Scientist: The target is the FAS1 domain of mouse periostin, with this sequence: GTSIQDFLEAEDDLSSFRAAAITSDLLESLGRDGHFTLFAPTNEAFEKLPRGVLERIMGDKVASEALMKYHILNTLQCSEAITGGAVFETMEGNTIEIGCEGDSISINGIKMVNKKDIVTKNGVIHLIDEVL

The starting minibinder is: DEEEKEEELEEFETWAQRKMRRLRKAAKREVKKKKGGGGASEEEVEEAFLRRASSFMRIFRLIYPLLKSA

A model of the two together, with the target as the first chain:
Amino acid sequence: GTSIQDFLEAEDDLSSFRAAAITSDLLESLGRDGHFTLFAPTNEAFEKLPRGVLERIMGDKVASEALMKYHILNTLQCSEAITGGAVFETMEGNTIEIGCEGDSISINGIKMVNKKDIVTKNGVIHLIDEVL
Amino acid sequence: DEEEKEEELEEFETWAQRKMRRLRKAAKREVKKKKGGGGASEEEVEEAFLRRASSFMRIFRLIYPLLKSA
Repeated sequence: GTSIQDFLEAEDDLSSFRAAAITSDLLESLGRDGHFTLFAPTNEAFEKLPRGVLERIMGDKVASEALMKYHILNTLQCSEAITGGAVFETMEGNTIEIGCEGDSISINGIKMVNKKDIVTKNGVIHLIDEVL
Repeated sequence: DEEEKEEELEEFETWAQRKMRRLRKAAKREVKKKKGGGGASEEEVEEAFLRRASSFMRIFRLIYPLLKSA
């Protein structure tokens, strides 16, 4: 099967996030056995960042690592598991609040999920249109 | 370039303020929803806002110095 690492390596629309994963040395970690949930910002999501922000993040391992870890949960959370709003600790250590409004998933009360429930062998990927 | 760096920092601050405003609006909606549409106190909204904003503030604090250093 395909891992999260494999998905990130193959998907051109995630090239900015993949670059952050490489800079932070976390890309290979997403290929290990486990139960991960990844909120993966698309390249469109990164384009919404102010000028210079992406370049500065890519040039700094600490910032890249924090960004990557904030988008990852060490638990499996498909859309059906997220009902009524729940708070999860990210790999970074701080929390995010995930909720549902109809068929939409919100993160910290903001609707940003474009495509949900991309199943891989070691987790689930949700594509988001904003960087958390 | 000093002028370009200042513009980048101003854009980052504007973006951050917009993000914080959106998080506060979301917190207010959540507090109102839990109270069945009744009035939300400023204290309840502030608490809900801070819970949602804590992670964003950490990322902001990591990026802000990178934009100031050239």

Colleague: Nothing here is measured, and every structure and effect on binding is a computed prediction.

Scientist: What does Arg29Glu + Arg58Ser do to the binder?

Colleague: Predicted affinity stays about the same. On the binder's first helix, Arg29 hydrogen-bonds to the backbone of target Gly109, whereas glutamate finds no lasting partner. On the second helix, Arg58 gives up its salt bridge to target Glu92, and the shorter serine hydrogen-bonds to target Asn94. Either the arginines contribute little or the new bond offsets the losses, so the starting sequence remains the working design.

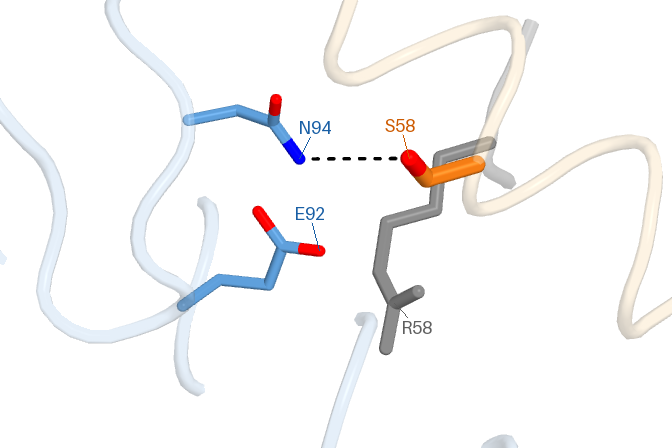
Arg58Ser is shown with target Glu92 and Asn94, with the old side chain gray, the new one orange and target residues blue. In every panel, a dashed line is a polar contact in that particular model; the description keeps to bonds found in a majority of the models.

Scientist: How about Glu11Asp + Leu62Ile?

Colleague: The expected binding strength hardly moves. Aspartate keeps the charge at first-helix position 11 but is shorter, losing the salt bridge to target Arg51 and only brushing Pro50. On the second helix, Leu62 grazes target Val62 and Ala66, while isoleucine rests more firmly against Val62 and Ala63. Binder Arg29 also loses its backbone bond. Better nonpolar contact may balance the polar losses, but the mutations aren't separated.

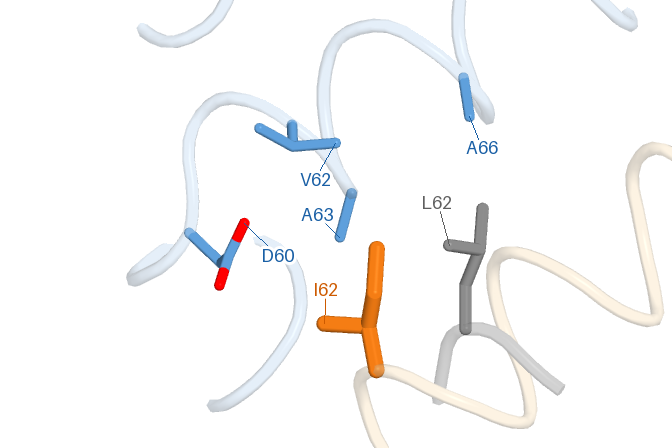
Leu62Ile is shown near target Asp60, Val62, Ala63 and Ala66.

Scientist: And Leu23Val + Ile63Val, one on each helix?

Colleague: This variant is expected to bind about as well as the working design. Both side chains shrink. Leu23 lies against target Ile110, but valine only skims it and Asn108. Val63 still reaches target Val53 and Ile57, as isoleucine does, so that hydrophobic patch seems to accept a slightly smaller partner. Elsewhere, binder Glu8 and Arg29 lose contacts, while binder Glu30 moves away from the like-charged target Glu97.

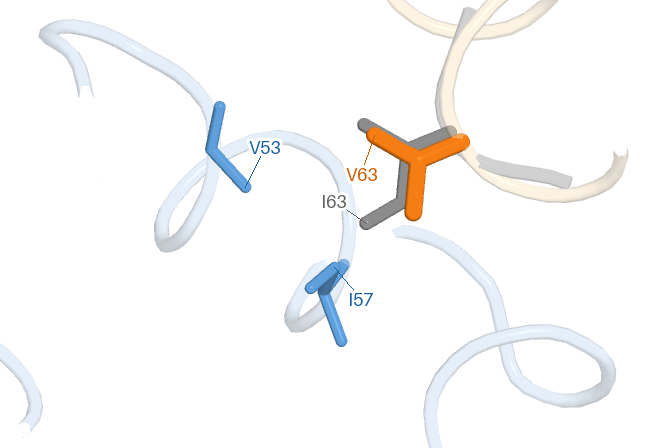
Ile63Val is shown beside target Val53 and Ile57.

Scientist: What happens with Arg29Lys + Arg58His?

Colleague: There is no real change in predicted affinity. Lys29 drops the bond to target Gly109 and has only marginal contact with Glu101. His58, shorter than arginine and mostly uncharged, loses the bridge to target Glu92 and lightly touches it, Ala66 and Asn94. With no firm replacement contacts this time, the likelier reading is that neither arginine is essential.

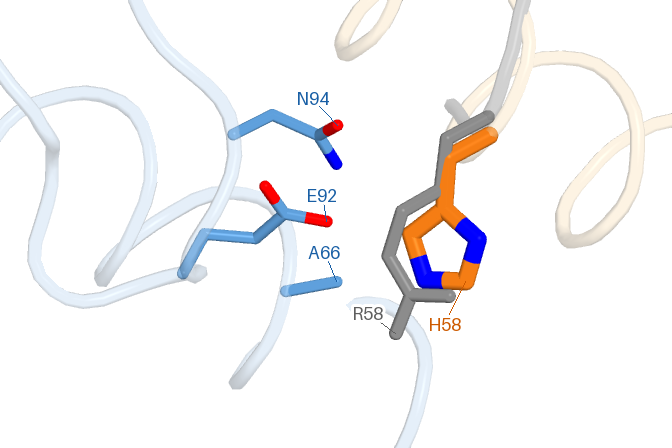
Arg58His is shown with target Ala66, Glu92 and Asn94.

Scientist: What about Glu7Lys + Ser55Ala?

Colleague: Modelled affinity holds roughly level. Reversing the charge at position 7, early in the first helix, removes a salt bridge to target Arg51, and binder Glu8 no longer leans on that arginine. On the second helix, Ser55 hydrogen-bonds to target Tyr70 and the backbone of Thr95. Alanine has no hydroxyl for this, and simply sits against Tyr70 and Asn94. These polar contacts may be worth little because water competes for the same groups.

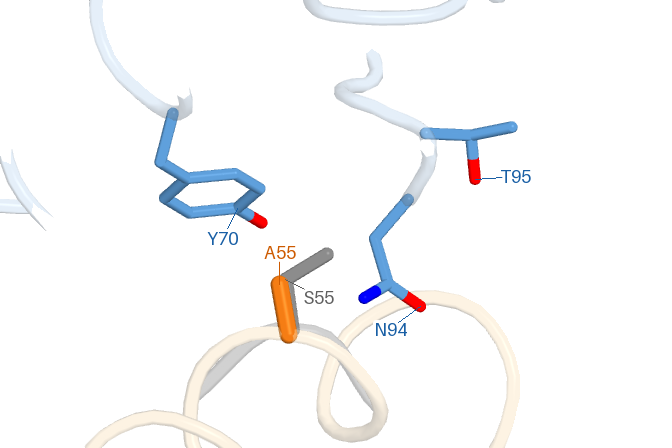
Ser55Ala is shown with target Tyr70, Asn94 and Thr95.

Scientist: How does Glu7Asn + Lys19Tyr fare?

Colleague: It is expected to be neither a stronger nor a weaker binder. Neutral Asn7 can't form the salt bridge to target Arg51, and binder Glu8 again loses its close fit there. Midway along the first helix, Lys19 donates a hydrogen bond to the backbone of target Val131, while the tyrosine ring lies against Ile110 instead. That may be an even trade of polar for hydrophobic contact.

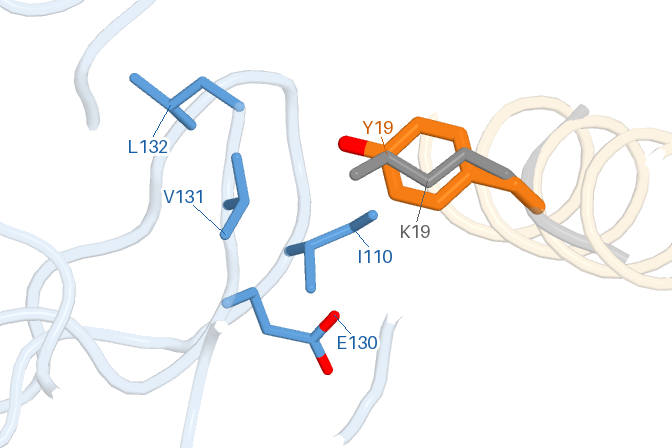
Lys19Tyr is shown near target Ile110, Glu130, Val131 and Leu132.

Scientist: And Glu7Asp + Ser55Asn?

Colleague: Predicted affinity is essentially unchanged. Asp7 is acidic but apparently too short to bridge to target Arg51. Asn55 stays against target Tyr70 without reproducing serine's hydrogen bonds. Positive, neutral and shorter acidic residues are all tolerated at position 7 in these pairs, which suggests that its salt bridge is dispensable.

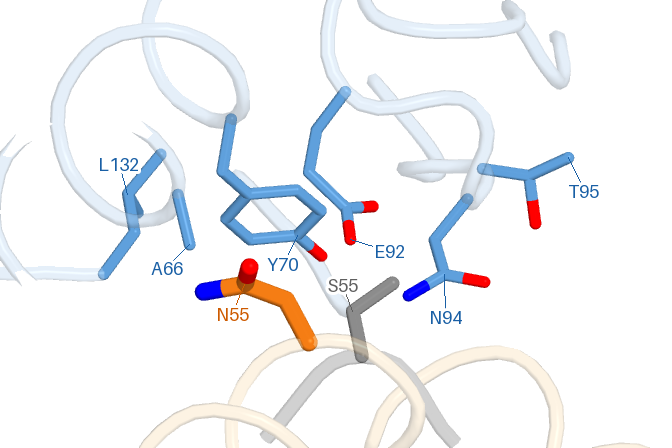
Ser55Asn is shown among target Ala66, Tyr70, Glu92, Asn94, Thr95 and Leu132.

Scientist: What does Ser69Phe do, near the binder's C-terminus?

Colleague: It makes little difference to predicted affinity. Serine just grazes target Arg56, and phenylalanine makes no persistent contact, so the extra hydrophobic surface seems to have nothing to bury itself against. Binder Glu8 and Leu67 loosen from target Arg51 and Val53 respectively, with no evident cost.

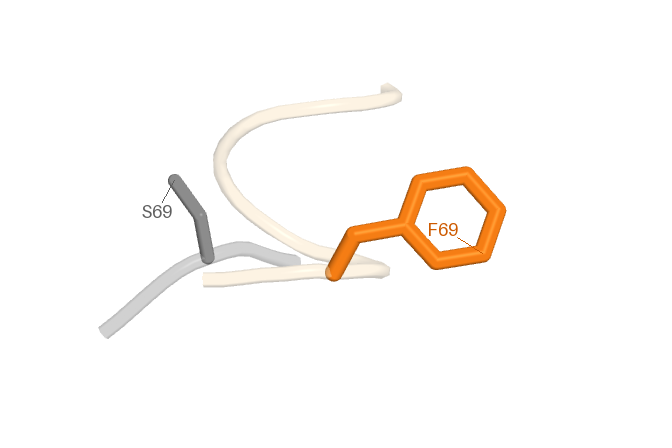
Ser69Phe is shown with no target residue close enough to draw.

Scientist: What about Glu11Trp?

Colleague: Predicted affinity falls, and the working design stays as it is. Glu11 forms a salt bridge with target Arg51, but with tryptophan the binder can't be placed reliably, so there are no trustworthy new contacts to read. The Asp11 variant loses the same bridge without harm, albeit alongside another mutation. The bulky ring is therefore a more plausible culprit than the missing bridge alone.

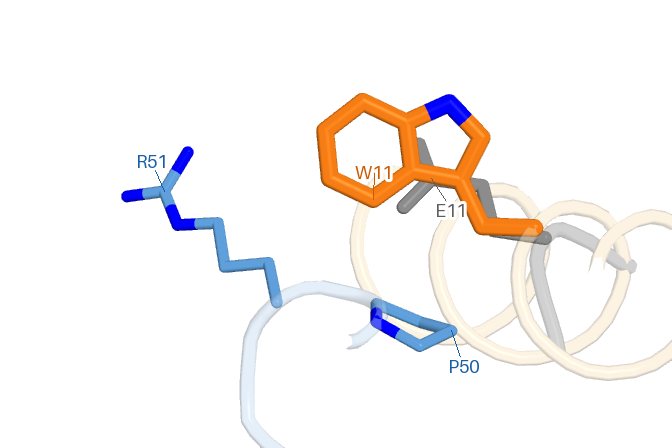
Glu11Trp is shown with target Pro50 and Arg51.

Scientist: And Arg29Tyr by itself?

Colleague: Binding is expected to be much the same. Tyrosine loses the bond to the backbone of target Gly109 and only brushes Glu101, while binder Arg58 picks up a hydrogen bond to target Asn94. Since acidic, basic and aromatic replacements all pass, position 29 looks like a permissive edge of the interface.

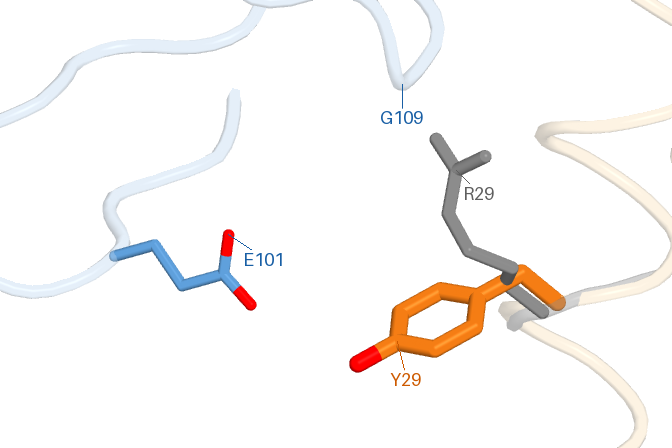
Arg29Tyr is shown near target Glu101 and Gly109.

Scientist: How does Arg22Asn turn out?

Colleague: That is expected to be a weaker binder, and it isn't kept. From the first helix, Arg22 lays its long side chain against target Ile110 and forms a salt bridge with Glu130. Asparagine is short and neutral, so it probably can do neither. The variant's binding arrangement is too uncertain to say which loss matters more.

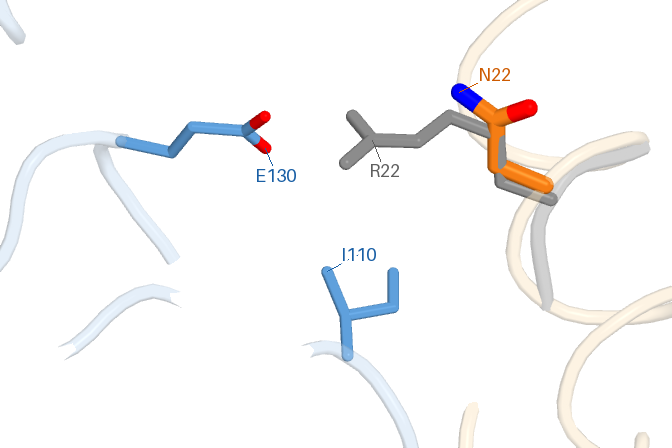
Arg22Asn is shown with target Ile110 and Glu130.

Scientist: What happens with Ser55Gly?

Colleague: Predicted affinity rises sharply, and this becomes the working design. Serine's hydrogen bonds to target Tyr70 and Thr95 disappear, and glycine only grazes Tyr70 and Asn94. Along the same helix, however, binder Ser54 gains a hydrogen bond to target Asn94 and binder Leu62 settles against target Ala63, although Arg58 fits less closely against target Glu92.

Scientist: Why would that be, when glycine usually destabilizes a helix?

Colleague: The variants with alanine and asparagine also lose those hydrogen bonds and gain nothing, so shedding the bonds is unlikely to be the reason. My inference is that space is tight here, and that removing the side chain altogether lets the helix seat better on the target.

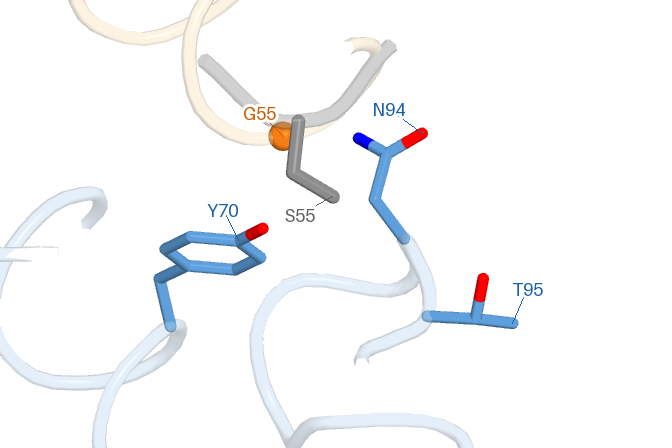
Ser55Gly is shown with target Tyr70, Asn94 and Thr95.

Scientist: On that background, what does Leu23Thr + Phe56Ile do?

Colleague: Predicted affinity falls, so both are set aside. The smaller, more polar Thr23 keeps only slight contact with target Ile110. On the second helix, Phe56 skims target Tyr70 and Leu132, while isoleucine sits more firmly on Tyr70. Binder Phe12 also loses contact with target Val53. Reduced hydrophobic burial could be the cause, but the earlier Val23 variant loosens from Ile110 without penalty, and neither mutation can be singled out.

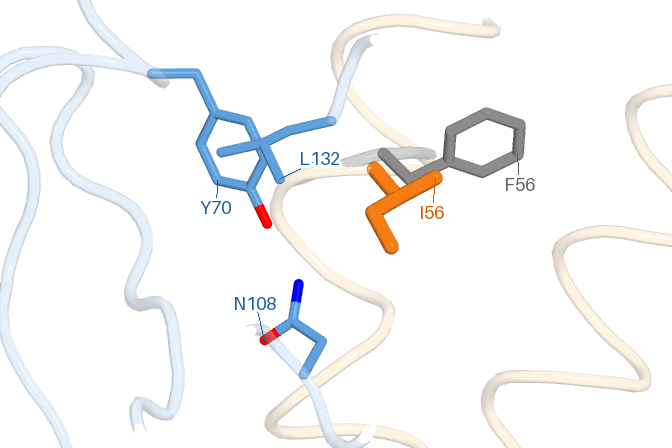
Phe56Ile is shown near target Tyr70, Asn108 and Leu132.

Scientist: What about Glu8Leu + Arg52Tyr?

Colleague: The result is expected to be a stronger binder, and both join Gly55 in the working design. Leu8 keeps glutamate's contact with target Arg51, whose carbon chain can suit a nonpolar neighbor, but gives up the salt bridge to Arg56. On the second helix, Tyr52 replaces arginine's salt bridge to target Glu97 with a hydrogen bond, rests against Glu97 and Asn108, and retains a backbone hydrogen bond with Asn108. The binder's own Arg51 now bridges to Glu97, while its Leu23 slips off target Ile110. The pair may add buried surface while a neighbor takes over the charge pairing, though the credit can't be divided.

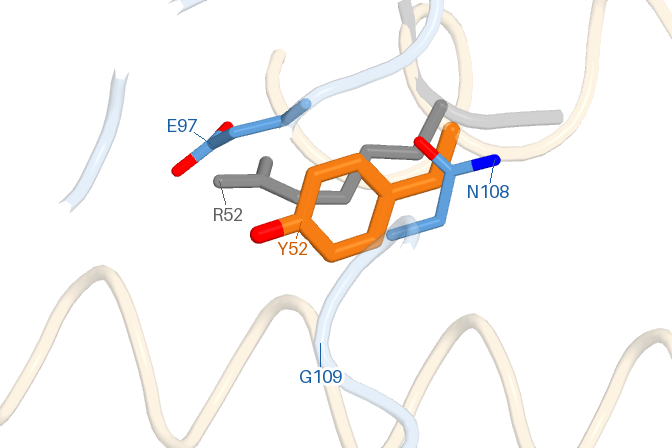
Arg52Tyr is shown with target Glu97, Asn108 and Gly109.

Scientist: And Phe12Tyr + Ser54Ala?

Colleague: Predicted affinity rises, and the working design takes both. On the first helix, Phe12 touches target Val53, whereas tyrosine covers Pro50 as well, and aromatic rings often sit well on proline. Ala54 trades serine's hydrogen bond to target Asn94 for close nonpolar contact, and alanine's preference for helices may help beside Gly55. Binder Glu30 also comes to rest against target Gly109. Either mutation, or both, could account for the gain.

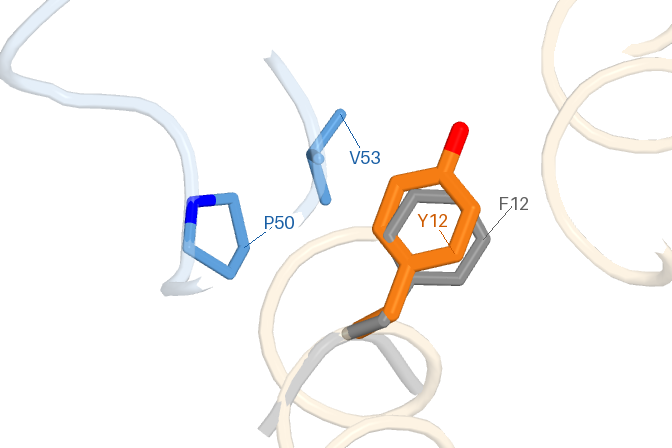
Phe12Tyr is shown beside target Pro50 and Val53.

Scientist: What does Thr14Glu do?

Colleague: Predicted affinity is about level, so threonine stays. Neither residue at this first-helix position makes sustained contact with the target, and the added charge presumably just meets solvent.

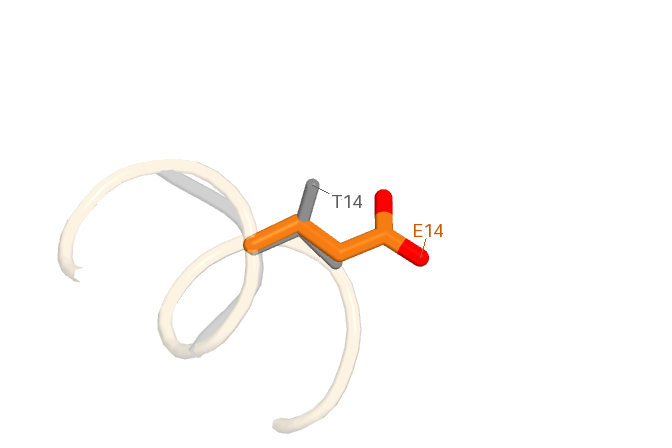
Thr14Glu is shown with no target residue near enough to draw.

Scientist: Which design is best overall?

Colleague: The one carrying Glu8Leu + Phe12Tyr + Arg52Tyr + Ser54Ala + Ser55Gly. It is expected to be a far stronger binder than the start, and its interface is modelled with confidence. Its sequence is: DEEEKEELLEEYETWAQRKMRRLRKAAKREVKKKKGGGGASEEEVEEAFLRYAAGFMRIFRLIYPLLKSA

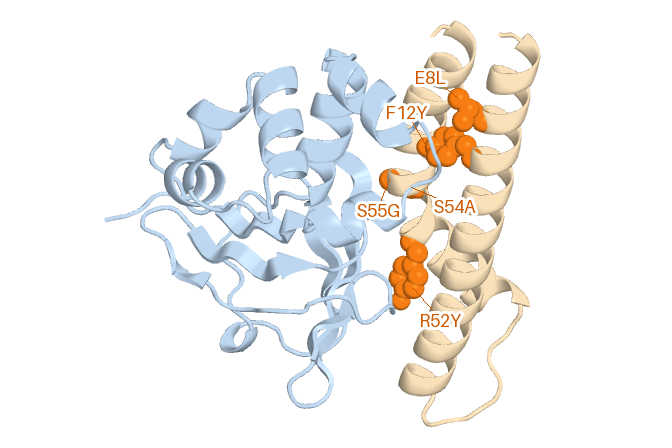
The whole final complex is shown with the target pale blue, the binder pale orange and the side chains that differ from the start as orange spheres.

Scientist: So what does this target want from a binder?

Colleague: The predictions favor close fit over accumulating polar contacts. The clearest preference is glycine at binder position 55, facing target Tyr70 and Asn94. Tyr52 against target Glu97 and Asn108, Leu8 against target Arg51, and the combination of Tyr12 and Ala54 are also favored, though only as members of pairs.

In the modelled interface, binder Tyr12 and Trp15 provide aromatic cover around target Pro50. Binder Ile59, Leu62, Ile63, Leu66 and Leu67 supply aliphatic side chains to the target surface running from Val53 to Tyr70, although most are never varied. Binder position 22 appears to want a long, positive side chain that reaches target Ile110 and Glu130.

Binder positions 7, 14, 29, 58 and 69 tolerate the changes tried, with no predicted gain. The predictions argue against tryptophan at 11, asparagine at 22, the combination of Thr23 and Ile56, and restoring a side chain at 55.